# Side-chain swaps in a minibinder against a DUF309 protein

The target is a DUF309 domain-containing protein from Pseudomonadota, possibly a single domain of it. Its binding site is largely helical.

Target sequence: MNHEFAWDELELLWNANNFGAVHDWLGERWNYQIQTRPAGHEDPDAQFLQGLAFAALAFYFTQNHNQDGAALLAEDGLARLARFLPVYRGLEVAPVLETLHTLRPLLEGLEHEADCPMQPFVFNKLAYQVIN

Starting 94-residue minibinder: HLTPEEKKEQRKEGRAEHQSLKDQTEQLKEDVKNSETISEKKTKIMLMEIEILEQKLEEAKAMLDDPETEGDDIMSALIAIAFFLSIVQELAAN

Backbone model:
Amino acid sequence: MNHEFAWDELELLWNANNFGAVHDWLGERWNYQIQTRPAGHEDPDAQFLQGLAFAALAFYFTQNHNQDGAALLAEDGLARLARFLPVYRGLEVAPVLETLHTLRPLLEGLEHEADCPMQPFVFNKLAYQVIN
Amino acid sequence: HLTPEEKKEQRKEGRAEHQSLKDQTEQLKEDVKNSETISEKKTKIMLMEIEILEQKLEEAKAMLDDPETEGDDIMSALIAIAFFLSIVQELAAN
Repeated sequence: MNHEFAWDELELLWNANNFGAVHDWLGERWNYQIQTRPAGHEDPDAQFLQGLAFAALAFYFTQNHNQDGAALLAEDGLARLARFLPVYRGLEVAPVLETLHTLRPLLEGLEHEADCPMQPFVFNKLAYQVIN
Repeated sequence: HLTPEEKKEQRKEGRAEHQSLKDQTEQLKEDVKNSETISEKKTKIMLMEIEILEQKLEEAKAMLDDPETEGDDIMSALIAIAFFLSIVQELAAN
């Protein structure tokens, strides 16, 4: 049932908004892929995991009030994940992009910290295809 | 489970990896500061991200220097640093 990526494990962390742990979980798999795949860093699976990490870090920095870092990561996360639409390795990519699209203008539009009630921002849940 | 000899080798590998990541982070910092293609605003943001990397490298050094820290925890920390470094390197490249 569980595939190479184990999206159900990622779901637990992601839906708990534990994006620091999401980053680390992705990094373990990224590290494995770049060491074992012939294309290394250019392997599509490694690139996808890295794209998800851009999103996760954008969300993490949003939660930790690093607005400029979050905005930069969100911009690149959108660009990097777009090529994997609509689904990659069973993971639905659109919900991640939707959250990034919603988040980016909020981060870029901040003039004063008091003007943006970033808490509680709602991040989309992870969605993936269940294989029977 | 690792044997005592395997744990000693893992920690030696961890010190080497830490030094490699530190060297790469220092090179990235120099590249960002000297870049002709990165805007002044983006440079400031990236240097802030590099400071986070440097803090994480210091934390990993402390883990390596503490004989009570488990080798698996050290390796996990170093993998997380390597992954974050890869992301900041990609930001520098475009």

The site mixes hydrophobic side chains (W30, F54, L57, F61, L72) with polar and charged ones (E28, Q50, D68, D76, R80), and the binder meets it with helices 2 and 3. Every structure and binding effect here is computed, not measured. Each trial alters the working design, the best so far.

## S86Y

Binder S86, in helix 3, rests against target W30 and hydrogen-bonds to Q50. Does S86Y compromise recognition of the target?

Yes, predicted recognition suffers. Tyrosine reaches target H41 but gives up the hydrogen bond, while binder E90 loses contacts with target F54 and R80. The ring may be too bulky here.

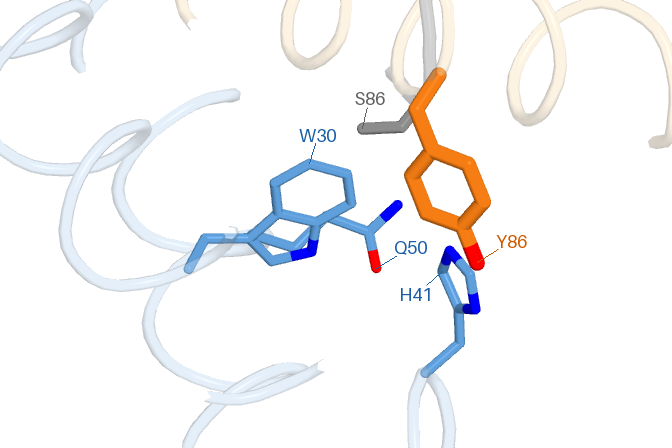
S86Y beside target W30, H41 and Q50, with the old side chain gray, the new one orange and target residues blue. Here and below, any dashes link polar atoms that lie close in one sampled model; the discussion ignores those that don't recur across predictions.

## M48Q

Binder M48, in helix 2, only grazes target N66. With M48Q, would the binder hold on more firmly?

Yes, far more firmly in the prediction, and this becomes the working design. Glutamine makes no lasting target contact, and binder E90 loses its backbone hydrogen bond to target R80, so the contacts leave the gain unexplained.

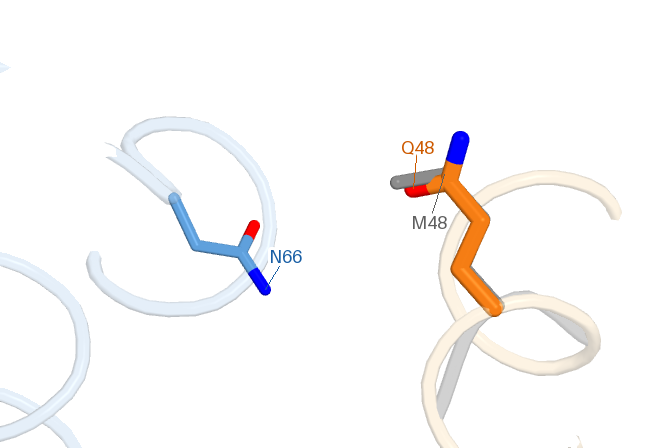
M48Q beside target N66.

## E90N+L91I

In helix 3, binder E90 touches target F54 and salt-bridges to R80, while binder L91 lies against target F54, L72, L73 and D76. True or false: E90N+L91I would boost affinity?

False; predicted affinity drops sharply. Asparagine hydrogen-bonds to target Q50 but forfeits the salt bridge, and isoleucine loses L73 and D76. Either loss could be responsible.

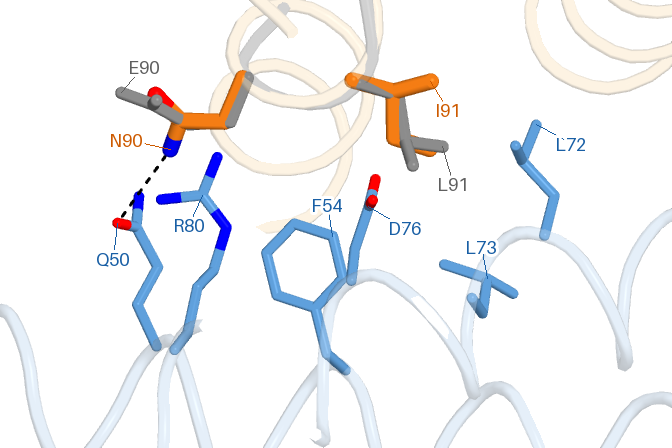
E90N+L91I among target Q50, F54, L72, L73, D76 and R80.

## F84V+I87Y

Midway along helix 3, binder F84 and I87 both touch target L57, the latter also meeting A53 and F54. Does F84V+I87Y lose or gain affinity?

It loses much of its predicted affinity, and no reliable bound arrangement emerges. Valine may leave a gap, or tyrosine may crowd this hydrophobic patch.

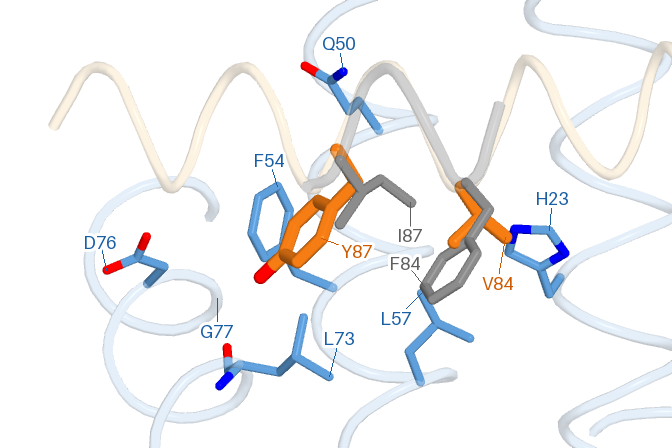
F84V+I87Y laid onto the working design's pose, near target Q50, F54 and L57.

## M46Q+S76P

Binder M46, in helix 2, brushes target L72; binder S76, in helix 3, hydrogen-bonds to target E28. Does M46Q+S76P compromise recognition?

No, predicted recognition is essentially unaffected, and the working design stays. Glutamine has no stable contact and proline merely skims E28, suggesting that hydrogen bond is dispensable.

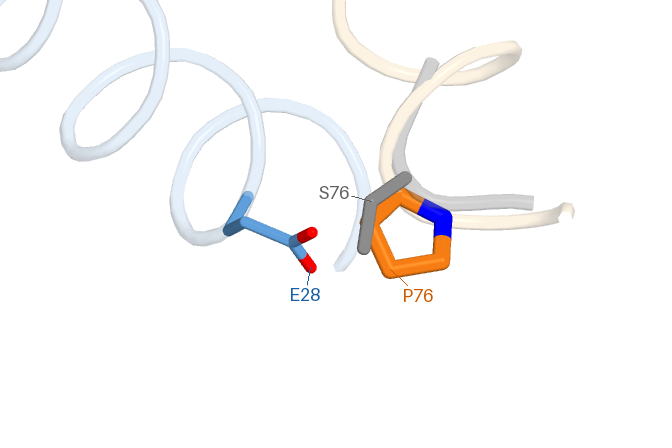
S76P beside target E28.

## I45V+A80L

Binder I45, in helix 2, leans on target D68 and L72; binder A80, in helix 3, just reaches target H23 and D24. Would I45V+A80L give a firmer hold?

No, the modelled hold is far weaker. Valine keeps those contacts and adds target G69. Leucine presses on target D24, while binder S76 and I79 lose target E28. Its bulk may displace helix 3, though neither swap is isolated.

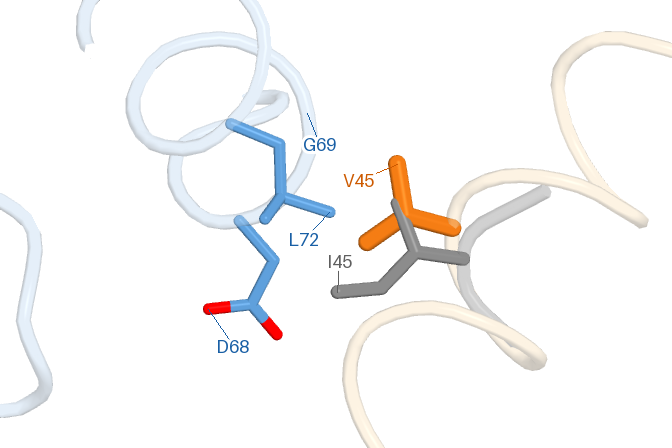
I45V beside target D68, G69 and L72.

## A80L+N94E

Binder A80 lightly touches target H23 and D24, and the binder's terminal N94 hydrogen-bonds to target D76. True or false: A80L+N94E would raise affinity?

False; computed affinity falls steeply. Glutamate salt-bridges to target R80 but sits near the similarly negative D76. Leucine meets target D24 and G27, and the E28 contacts vanish again. Both repulsion and crowding are plausible.

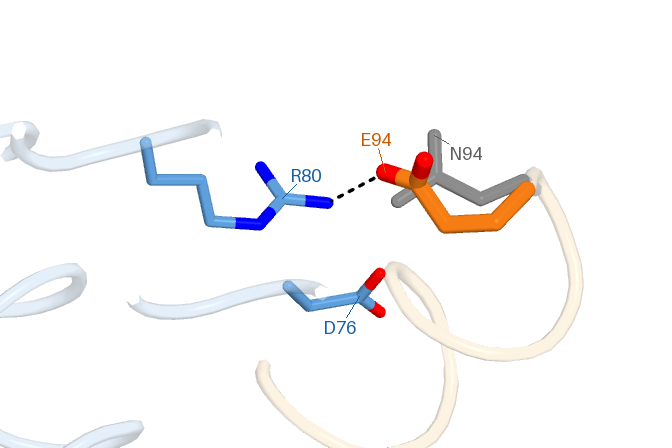
N94E beside target D76 and R80.

## I79Y+F83H

In helix 3, binder I79 touches target E28 and N31, and binder F83 nestles among target H23, L26, G27, W30, Q50 and A53. Is affinity lost or gained with I79Y+F83H?

The predicted loss is large, with no trustworthy placement of the binder. Polar histidine may suit this pocket poorly, or tyrosine may not fit.

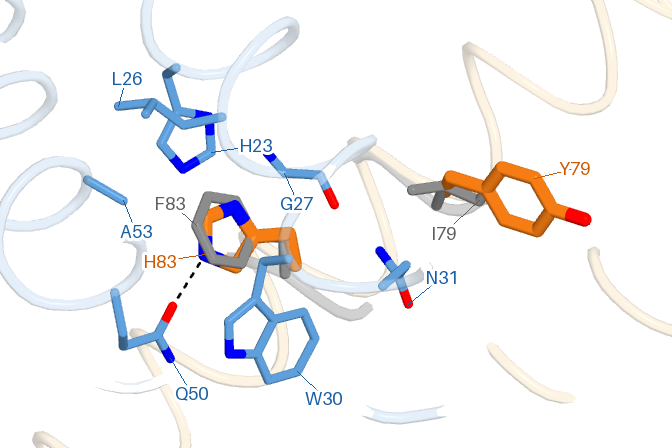
I79Y+F83H with target H23, L26, W30 and N31.

## F84N

Binder F84 lies against target L57. Does F84N compromise recognition?

Yes, predicted recognition is badly compromised. Asparagine hydrogen-bonds to target H23, and binder K41 gains a salt bridge to target D68. But the L57 contact disappears, and binder I87 loses target A53. The polar gains apparently cannot replace hydrophobic packing.

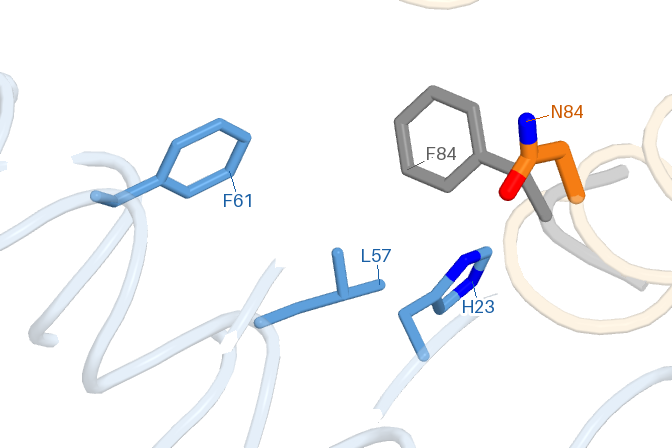
F84N near target H23, L57 and F61.

## E51D

Binder E51, in helix 2, has no persistent target contact. Would E51D make the binder hold more firmly?

No, it is predicted to hold about as firmly, and the swap is not kept. Aspartate preserves the charge and likewise finds no partner, which probably explains the tie.

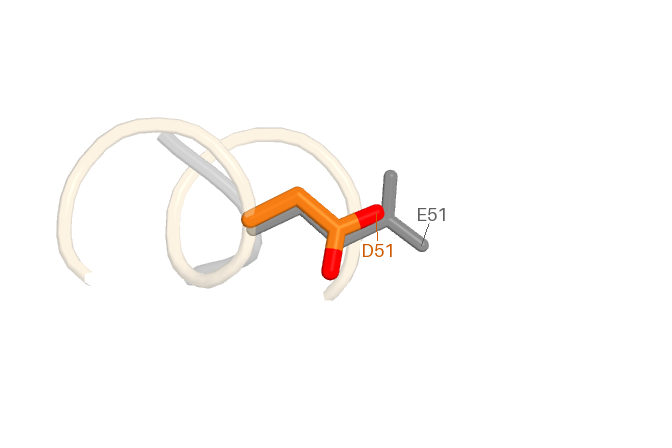
E51D, with no target residue near enough to draw.

## M46Y+E90S

Binder M46 skims target L72, while binder E90 touches target F54 and pairs with R80. True or false: M46Y+E90S would boost affinity?

False; predicted affinity goes down. Tyrosine settles against L72, but serine loses the salt bridge and binder N94 loses its bond to target D76. These losses may outweigh the added packing.

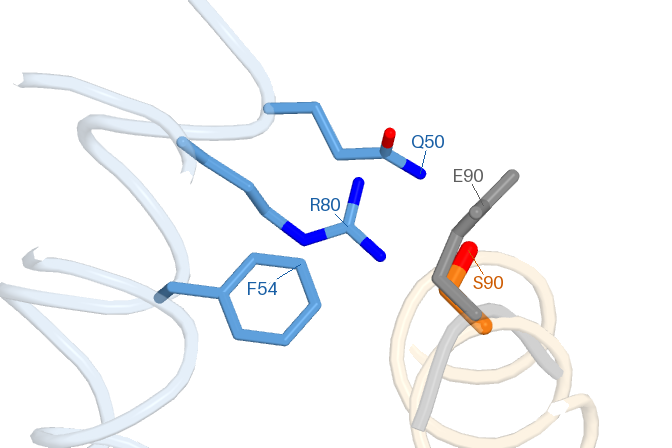
E90S near target Q50, F54 and R80.

## E70D

Binder E70 sits in a loop without regular target contact. Does E70D lose or gain affinity?

Neither, by the prediction, so the working design stands. Aspartate also stays clear of the target, so shortening this acid presumably matters little.

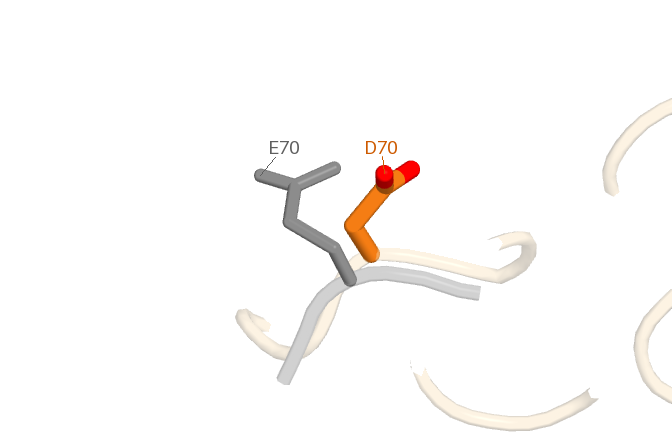
E70D, with no target residue within drawing range.

## F83L+E90D

Binder F83 fills the pocket by target W30, and binder E90 contacts target F54 and R80. Does F83L+E90D compromise recognition?

Yes, severely in the prediction. Leucine keeps the pocket contacts except target Q50. Aspartate retains the R80 salt bridge and bonds to Q50, but loses F54. These modest changes hardly explain so large a drop; the smaller side chains may fit less snugly.

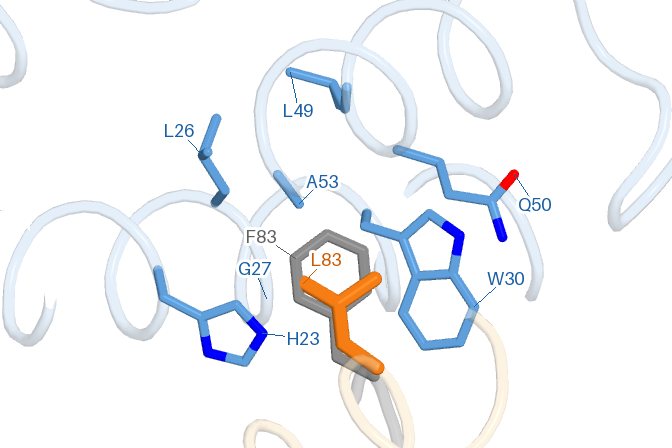
F83L among target H23, L26, W30, Q50 and A53.

## M46L+E49F

In helix 2, binder M46 grazes target L72 and binder E49 rests on target F61. Would M46L+E49F hold the target more firmly?

Yes, the computed hold is firmer, and both swaps join the working design. Leucine still only brushes L72, while phenylalanine contacts target F61, G69 and L73. An aromatic ring probably suits this nonpolar patch better than a carboxylate, though neither swap is tested alone.

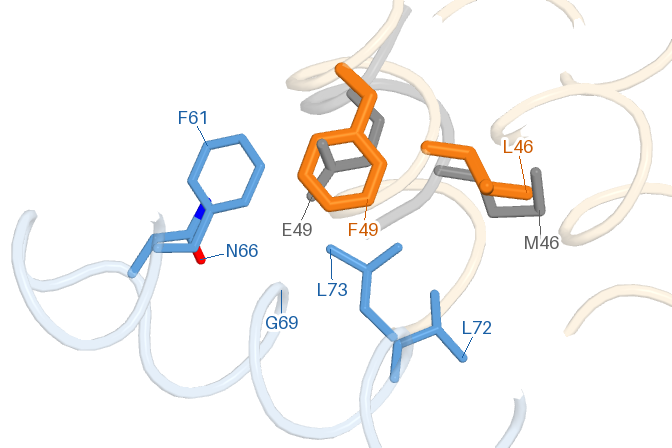
M46L+E49F near target F61, G69, L72 and L73.

## A80Q+F83T

Binder A80 sits lightly against target H23 and D24, beside binder F83 in its pocket. True or false: A80Q+F83T would lift affinity?

False; expected affinity declines. Glutamine hydrogen-bonds to target D24, but threonine retains only target H23 and G27. The underfilled pocket likely costs more than the new bond returns.

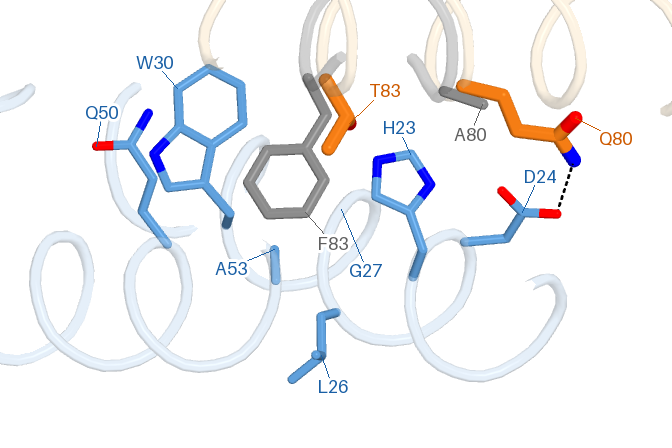
A80Q+F83T with target H23, D24, G27 and W30.

## S86H

Binder S86 touches target W30 and hydrogen-bonds to Q50. Does S86H lose or gain affinity?

Neither gain nor loss is predicted, so serine stays. Histidine reaches target H41 as tyrosine does, but preserves the Q50 bond, which may be why it is tolerated.

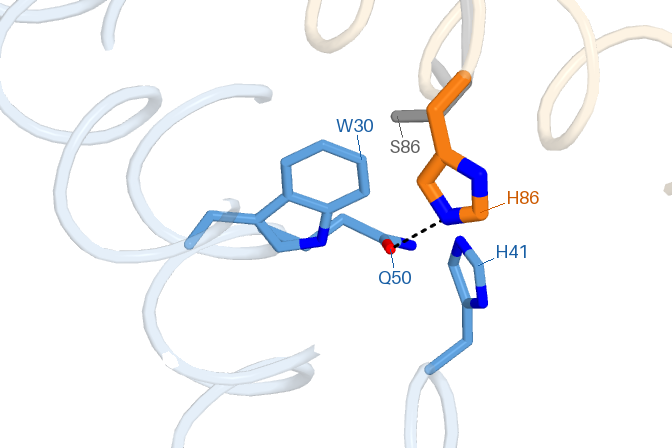
S86H beside target W30, H41 and Q50.

## M46L+M48Q+E49F

The best design overall carries these swaps and is predicted to bind far better than the start.

Final sequence: HLTPEEKKEQRKEGRAEHQSLKDQTEQLKEDVKNSETISEKKTKILLQFIEILEQKLEEAKAMLDDPETEGDDIMSALIAIAFFLSIVQELAAN

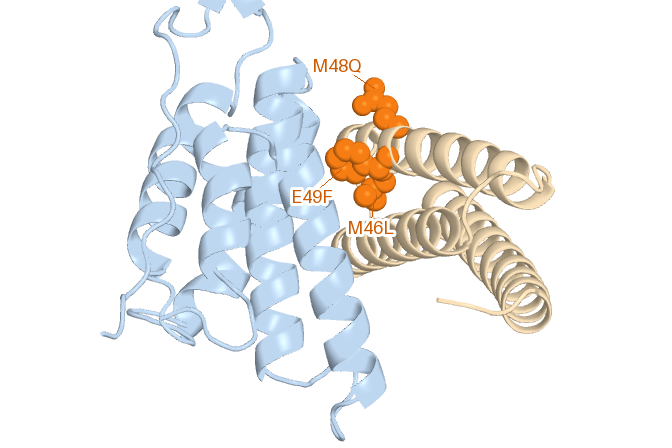
The final complex, target pale blue and binder pale orange, with the side chains of M46L+M48Q+E49F as orange spheres.

The predictions favor a hydrophobic face on binder helix 3: F83 in the pocket by target W30, F84 against target L57, and I87 and L91 around target F54. Alongside, they favor a small binder A80, a hydrogen-bond partner for target Q50 at position 86, and glutamate at 90 to pair with target R80. On binder helix 2, they favor F49 against target F61 and L73, together with L46, and Q48 for reasons the contacts do not reveal.

They argue against shrinking the binder's F83 or F84 or making them polar, and against leucine at 80, tyrosine at 86 or an acid beside target D76. Of these preferences, only those at binder positions 48, 84 and 86 rest on single swaps; the others are inferred from pairs.